The target is a YD repeat-containing protein from Thermoactinomycetaceae, or possibly one domain of it: MKYEELVEHLDSGREIEFTYKGKGYSITNTQDGFSFCAKEEDSQDYPTYSELLRSIRIDRMTLKDIWESVEIDQIY

The starting binder is a nanobody (VHH) of 122 residues: DVQLVESGGGLVQPGGSLRLSCAASGRTFSIYDAGWFRQAPGKEREFIGAIDNDGGSEYYALSEKGRFTISRDNSKNTLYLQMNSLRPEDTAVYYCAADLATFDLTDEGAYWGQGTLVTVSS

A model of the two together, with the target as the first chain:
């Protein structure tokens, strides 16, 4: 899945679960925006998916940077 | 990939107005920040202004001085530039550009239209 397709899903209000280097992650909707959560860690909340995507780092890289190595587990 | 096509350019007299449109296709336009640039003959490309993907924030080059207004209609996948009180120095090819809202709008990595010519002359 292309990175732009991820962004289109988030823009449509979809929720996404994915795996990167054996660890699970989620991006979910909240009342006032979006939430990012790595498995067994506290969530991080953002008012928009754009701010989420700019702010989140995995291994000091953005989701755009790692996207070719991500496996999509589920889209709701 | 997103494709961008500008329209609405043409010949106008000084003091006149034009509204330019930029039609987006191929991807959902609402995921992109978008903006307008222009290039006059013999000059470097000049930033006019930009608008966030959801239409919440607008940014204008300081030289614009309130004559130009950027807007967007995401339900129509369209970006607009309203130009008022036109002067001969506004003569240029006008370009729309789009980039994913997760990064700053720049020449590098942005999608560009082919441009529409605006000529302001008596």
């Amino acid at each position: 899945m292309k990175y732009e397709e991820l962004v289109e899903h988030l823009d449509s209000g979809r929720e996404i679960e994915f795996t990167y280097k054996g660890k699970g992650y989620s991006i979910t909707n909240t009342q006032d925006g979006f939430s990012f959560c790595a498995k067994e860690e506290d969530s991080q909340d953002y008012p928009t998916y754009s701010e989420l995507l700019r702010s989140i780092r995995i291994d000091r890289m953005t989701l755009k940077d790692i996207w070719e190595s991500v496996e999509i587990d589920q889209i709701y | 990939d997103v494709q961008l096509v500008e329209s609405g350019g043409g010949l106008v007299q000084p003091g006149g107005s034009l509204r330019l449109s930029c039609a987006a296709s191929g991807r959902t336009f609402s995921i992109y920040d978008a903006g307008w640039f222009r290039q006059a003959p013999g000059k470097e490309r000049e930033f006019i202004g930009a608008i966030d993907n959801d239409g919440g924030s607008e940014y204008y080059a300081l030289s614009e001085k309130g004559r130009f207004t950027i807007s967007r209609d995401n339900s129509k996948n369209t970006l607009y530039l309203q130009m008022n009180s036109l002067r001969p120095e506004d003569t240029a090819v006008y370009y729309c550009a789009a980039d994913l809202a997760t990064f700053d709008l720049t020449d590098e990595g942005a999608y560009w239209g082919q441009g529409t010519l605006v000529t302001v002359s008596s």

The site is mostly helical. The target offers an acidic stretch (E4, E8, D11), side chains suited to packing (Y3, V7, Y49, L53), the basic R54 and K64, the polar S50, and T48 in a loop. In the starting design, CDR1 lies mainly against the acidic stretch, CDR2 reaches target Y49, and CDR3 meets target Y3, E4, L53, R54 and K64. Numbering is sequential along each chain and follows no antibody scheme.

All structures and binding effects here are inferred by computation, not observed. Each round makes substitutions in the working design, the best one so far, and is compared with it.

## Round 1: CDR2

For binding to the target, N53S is predicted to be harmful. Binder N53 hydrogen-bonds to target Y49, and the serine variant cannot be placed reliably on the target. Serine may be too short to reach the polar groups available to asparagine.

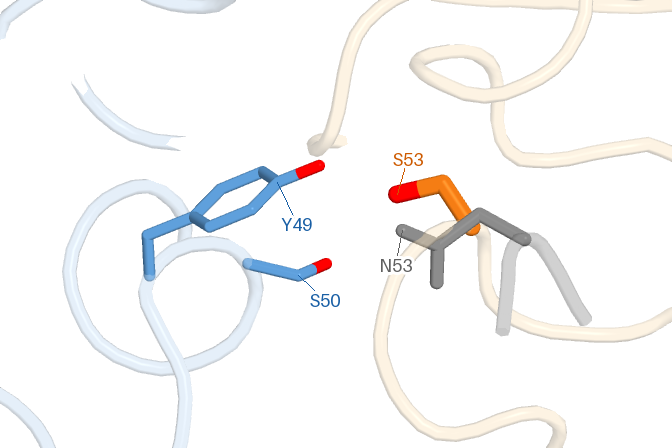
N53S near target Y49 and S50, with the old side chain in gray, the new one in orange and target residues in blue. Only one of the repeated predictions is pictured each time, with dashes for its possible hydrogen bonds; the text follows the consensus of the predictions, so the two can differ.

## Round 2: CDR1 and CDR3

With S30E+Y32R+F103L in place, predicted binding falls. Beforehand, binder S30 and Y32 hydrogen-bond to target D11 and E4 respectively, and binder F103 rests against target K64. The variant has no dependable pose. A glutamate beside target D11 could be repelled, but its effect cannot be separated from the others.

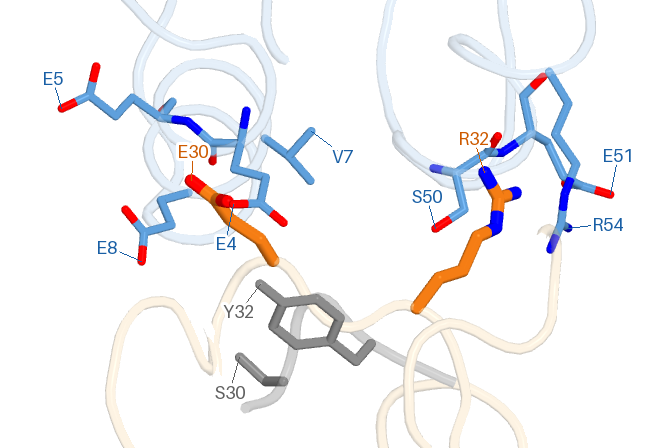
Y32R and S30E, overlaid on the earlier pose, with target E4, V7, E8 and R54.

## Round 3: CDR1 and CDR3

Assuming the binder acquires R27K+T28H+S30N+L100R, the complex is expected to be less stable. Binder R27 forms salt bridges with target E4 and E8, binder T28 and S30 hydrogen-bond to target E8 and D11 respectively, and binder L100 packs against target Y3 and E4. The new contacts are uncertain, but adding positive charge near the acidic stretch is apparently not enough in itself.

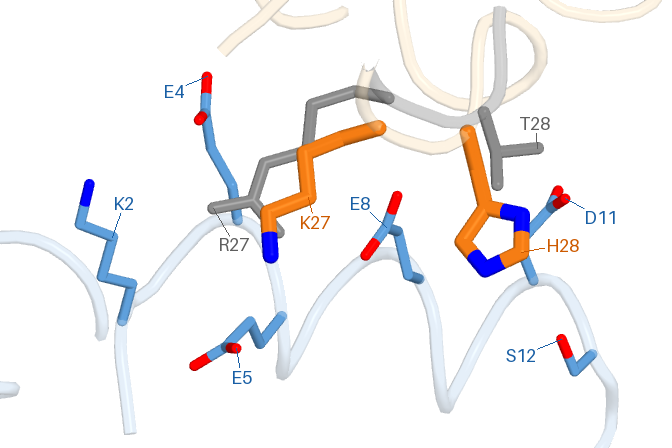
R27K and T28H, overlaid on the earlier pose, with target K2, E4, E8 and D11.

## Round 4: CDR2 and CDR3

In the event of D52E+T102N+F103Y, predicted affinity stays about the same. Binder position 102 trades packing against target L53 for hydrogen bonds to target R54 and the S50 backbone, plus packing against R54. Binder Y103 keeps the contact with target K64, and position 52 has no steady partner either way. These substitutions are not kept.

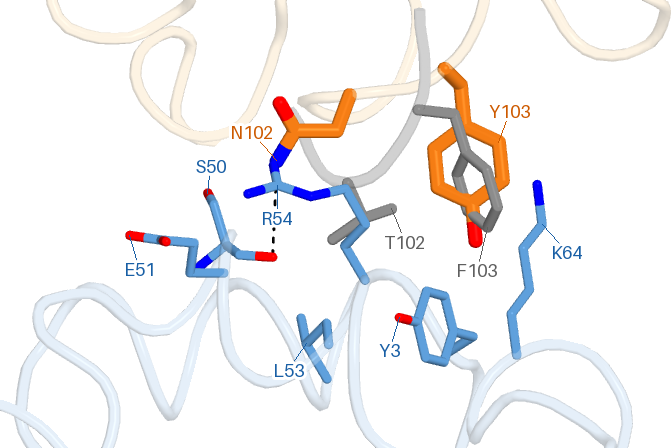
T102N and F103Y with target S50, L53, R54 and K64.

## Round 5: CDR1

Following R27E, the target is predicted to be bound less well than by the working design. The arginine pairs with target E4 and E8, and the variant finds no convincing pose. The likely reason is that an acid here turns attraction into repulsion.

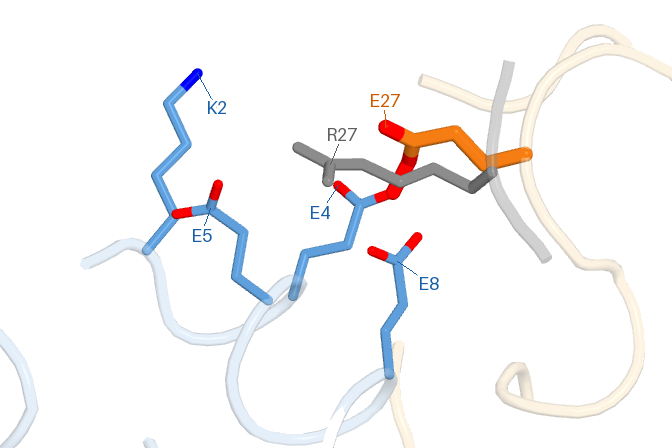
R27E with target K2, E4, E5 and E8.

## Round 6: CDR1 and CDR3

For R27F+S30Q+A101N, the model expects binding to hold. Binder F27 gives up the salt bridges and only grazes target E4, while binder Q30 keeps the hydrogen bond to target D11. Binder N101 adds packing and hydrogen bonds around target Y3, L53 and R54. Gains in CDR3 may offset losses in CDR1, and the working design is unchanged.

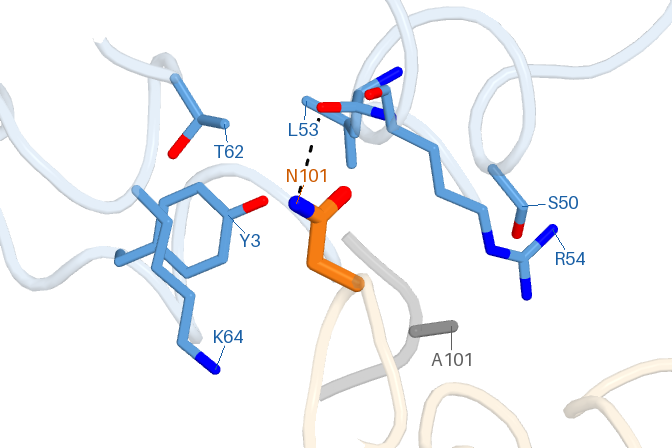
A101N with target Y3, L53 and R54, the old binder overlaid on the new pose.

## Round 7: CDR1 and CDR3

For binding to the target, S30R+A101V+T102N is predicted to be beneficial. Binder R30 replaces a hydrogen bond to target D11 with a salt bridge and packing. Binder V101 packs against target L53 and R54, where alanine offered a backbone hydrogen bond to R54. Binder N102 leaves target L53 and just brushes R54.

Elsewhere, binder D52 and D99 gain salt bridges with target R54 and K64 respectively, while some contacts with target E4 and E8 disappear. Charge pairing and fuller packing plausibly help, though no substitution is isolated. All three enter the working design.

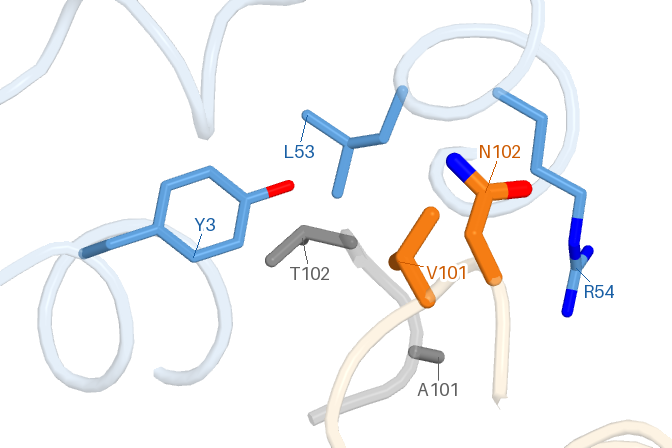
A101V and T102N with target Y3, L53 and R54, the old binder overlaid on the new pose.

## Round 8: CDR3

With N102W in place, computed binding falls. Like asparagine, the tryptophan only skims target R54, so its large ring adds no real packing. Binder N53 gains a hydrogen bond to target Y49, and the contacts do not explain the decline.

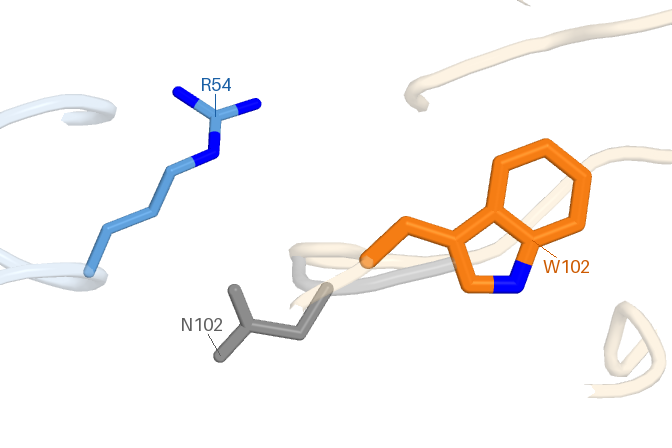
N102W with target R54.

## Round 9: CDR1 and CDR3

If the binder acquires R27K+R30K+I31V+N102Y, the modelled complex is less stable. Binder K27 pairs with target E4 but no longer E8, and binder K30 keeps the salt bridge to target D11 without the packing. Binder V31 still lies against target V7 and D11, while binder Y102 makes only glancing contact. Lysine may be a poor stand-in for arginine's broad charged group, although the other changes could contribute.

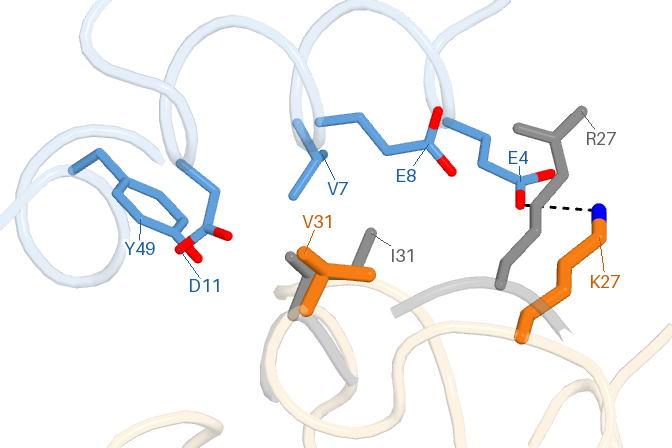
I31V and R27K with target E4, V7, E8 and D11.

## Round 10: CDR1 and CDR3

With R27L+T28I+D33R+Y111F, affinity for the target is expected to decrease. Binder L27 loses the salt bridges to target E4 and E8, and binder R33 loses the one to target R54. Binder I28 gains packing against target E8, while binder F111 loses a faint contact with target E4. The lost charge pairs probably outweigh the gains, which include a bridge from binder R30 to target E8.

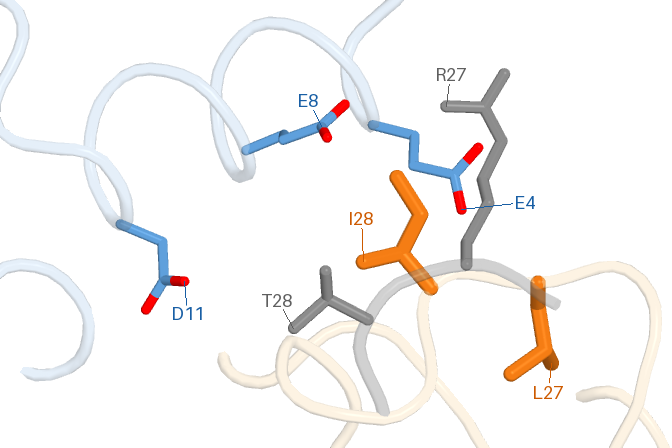
R27L and T28I with target E4, E8 and D11.

## Round 11: CDR3

Following D99W, the target is predicted to be bound better than by the working design. The aspartate's salt bridge to target K64 disappears, and the tryptophan has no steady target contact. However, binder N102 gains a hydrogen bond to the backbone of target L53 and packing against target T62, and binder N53 bonds to target Y49. The benefit may be indirect, through the shape of CDR3. D99W is carried forward.

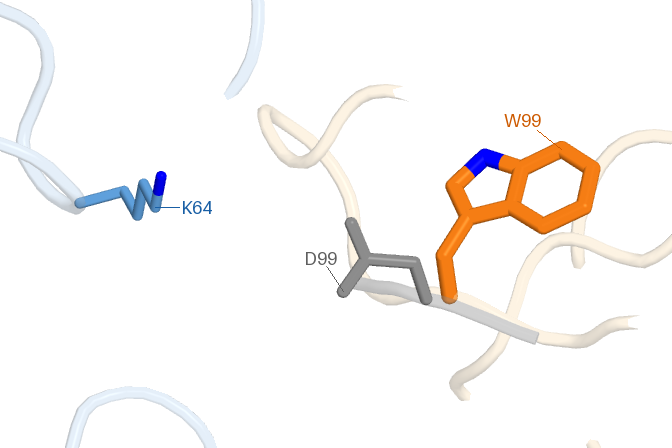
D99W with target K64.

## Round 12: CDR1 and CDR3

For R27K+Y32N+V101Y+N102L, the model expects binding to fall sharply. In the working design, binder R27 and Y32 engage the acidic stretch, while binder V101 and N102 together meet target Y3, L53, R54, T62 and K64. Disturbing both regions at once may be too much, but the variant's pose is too uncertain to show what fails.

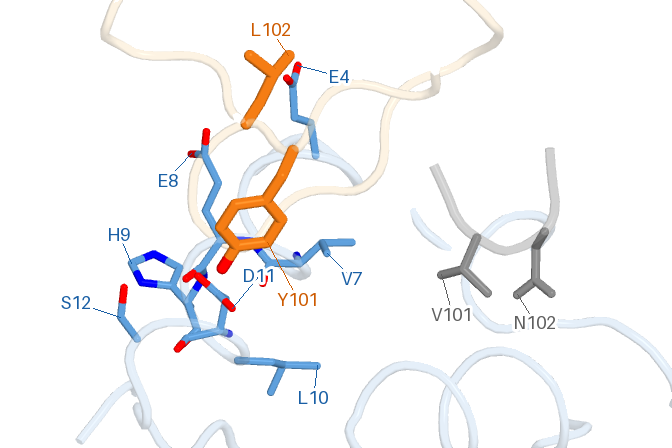
N102L and V101Y, overlaid on the earlier pose, with target E4, V7, E8 and D11.

## Round 13: CDR2 and CDR3

For binding to the target, D54Y+V101Y+F103L is predicted to be very harmful. Binder Y101 lies against target R54, T62 and K64, giving up valine's contacts with target Y3 and L53. Binder L103 loses the packing against target Y3 and K64. Binder Y54 reaches target S50, where aspartate only grazed T48. The bulk at 101 and the missing ring at 103 may together unseat CDR3.

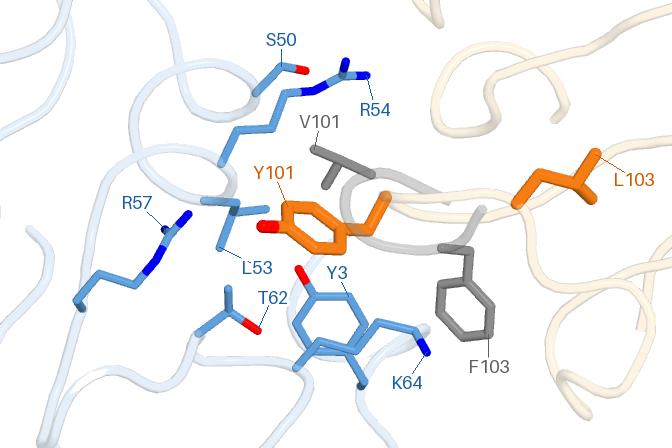
V101Y and F103L with target Y3, L53, R54, T62 and K64.

## Round 14: CDR1 and CDR3

With R30Y+I31L+F103W in place, modelled binding falls. Binder Y30 cannot form the salt bridge to target D11, and binder W103 loses contact with target Y3 and K64. Binder L31 retains isoleucine's packing and adds target E8, but the bridge from binder D33 to target R54 disappears. Lost charge pairs and an oversized ring are both plausible causes.

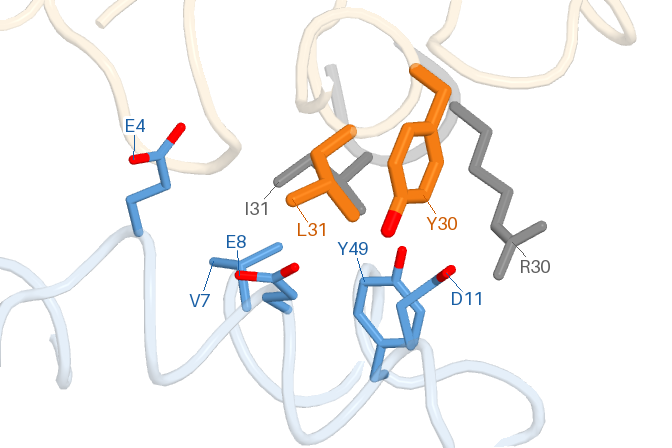
I31L and R30Y with target V7, E8 and D11.

## Round 15: CDR2 and CDR3

Assuming the binder acquires N53G+G56R+N102G+F103A, the complex is predicted to be less stable. Binder G53 loses the hydrogen bonds to target Y49 and S50, and binder G102 keeps only faint contacts. Binder A103 retains target K64 but loses Y3, and binder D107 no longer pairs with K64. New packing of binder R56 against target T48 seems too little to compensate.

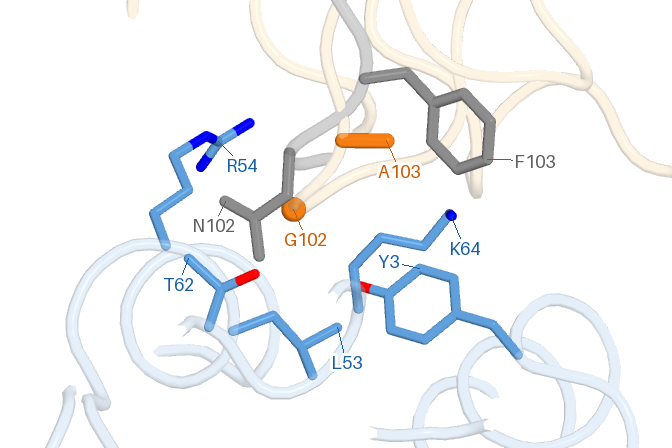
N102G and F103A with target Y3, L53, R54, T62 and K64.

## Round 16: CDR2

In the event of D52E, predicted affinity stays put. The longer acid turns a marginal contact with target R54 into a salt bridge. It may add little because binder D33 already pairs with that arginine. The working design is unchanged.

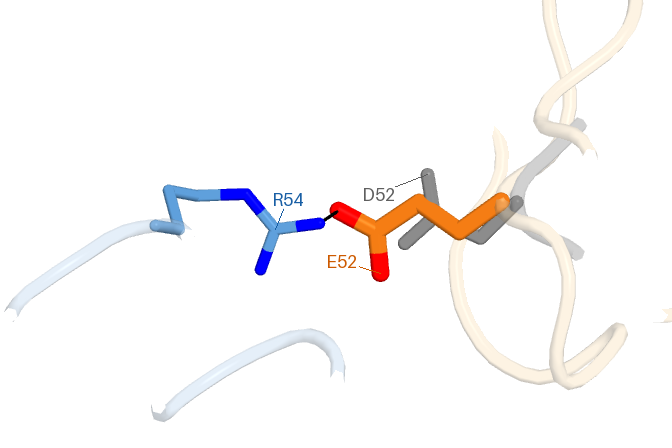
D52E with target R54.

## Round 17: CDR1

Following I31L+Y32I+D33Y, the target is expected to be bound far less well than by the working design. Binder I31 packs against target V7 and D11, binder Y32 hydrogen-bonds to target E4, and binder D33 pairs with target R54. The variant yields no trustworthy pose. Removing the hydroxyl at 32 and the charge at 33 is a likely cause, though neither is tested alone.

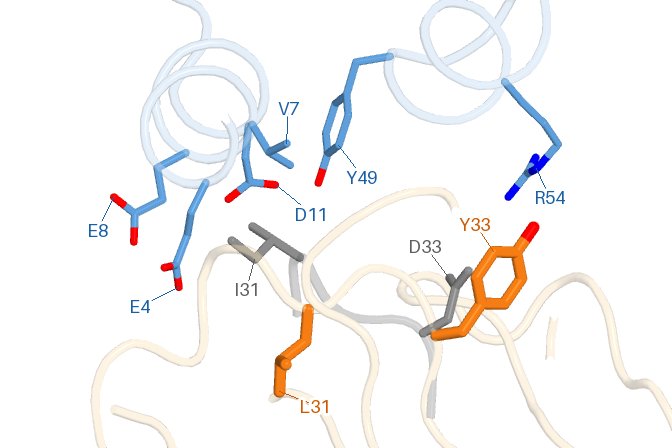
I31L and D33Y, overlaid on the earlier pose, with target E4, V7, D11 and R54.

## Round 18: CDR3

For F103Y, the model expects binding to hold. Either ring sits against target Y3 and K64, suggesting that the hydroxyl is tolerated but adds little. The working design keeps phenylalanine.

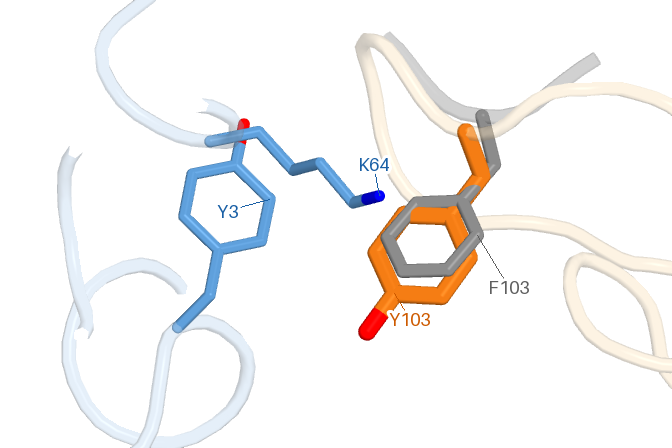
F103Y with target Y3 and K64.

## Round 19: CDR2 and CDR3

For binding to the target, D52E+N102G+F103Y+D104T is predicted to be highly beneficial. Binder E52 now packs against target R54, and binder Y103 preserves the contacts with target Y3 and K64. Binder G102 gives up asparagine's hydrogen bond and packing, while position 104 has no steady contact before or after. Binder N53 shifts a hydrogen bond from target Y49 to R54.

The contacts do not account for so large a gain. D52E and F103Y are each neutral alone, which points to N102G, D104T or the combination, perhaps through a more relaxed CDR3. All four are kept.

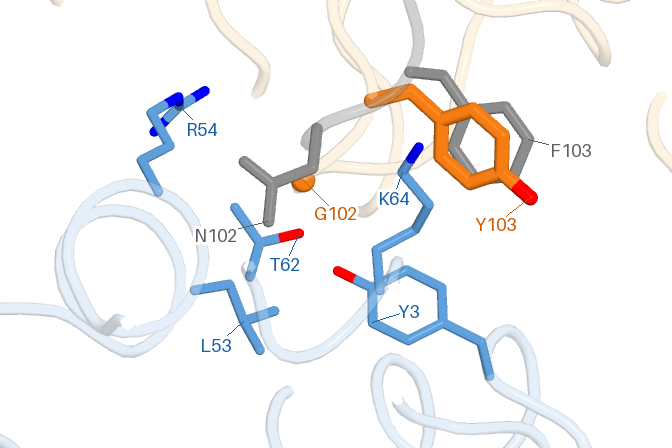
N102G and F103Y with target Y3, L53, R54, T62 and K64.

## The final design

The best design overall comes from round 19: DVQLVESGGGLVQPGGSLRLSCAASGRTFRIYDAGWFRQAPGKEREFIGAIENDGGSEYYALSEKGRFTISRDNSKNTLYLQMNSLRPEDTAVYYCAAWLVGYTLTDEGAYWGQGTLVTVSS

It carries S30R+D52E+D99W+A101V+T102G+F103Y+D104T relative to the start. Its predicted binding is far better, and its interface is modelled with confidence.

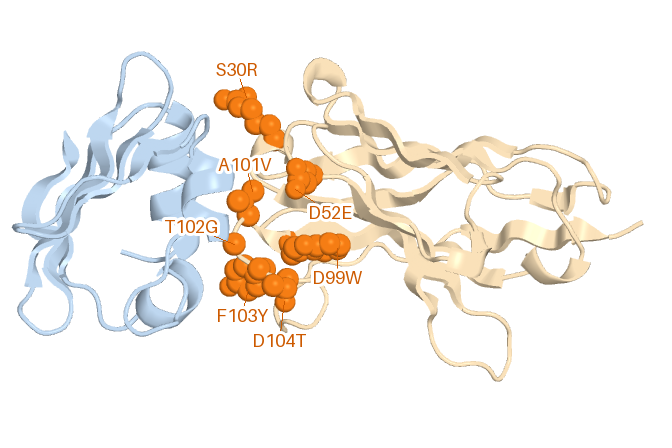
The final complex, with the target in pale blue, the binder in pale orange and side chains that differ from the start as orange spheres.

## What the target wants

In CDR1, the predictions favor matched charges: arginines at binder positions 27 and 30 for target E8 and D11, and aspartate at 33 for target R54. An aliphatic side chain at binder 31 covers target V7 and D11. In CDR2, they favor asparagine at 53, which finally bonds to target S50 and R54, and accept either acid at 52.

In CDR3, they favor compact hydrophobic packing, with binder L100 against target Y3 and E4, binder V101 against target S50, L53 and R54, and phenylalanine or tyrosine at 103 against target Y3 and K64. Binder D107 supplies the charge partner for K64. Binder W99 helps without steady contact, while G102 and T104 are supported only as part of a combination.

The predictions argue most directly against glutamate at binder 27, serine at 53 and tryptophan at 102. From combined substitutions, and so less certainly, they also discourage lysine in place of the CDR1 arginines, replacing binder Y32 or D33, tyrosine at 101, and leucine, alanine or tryptophan at 103.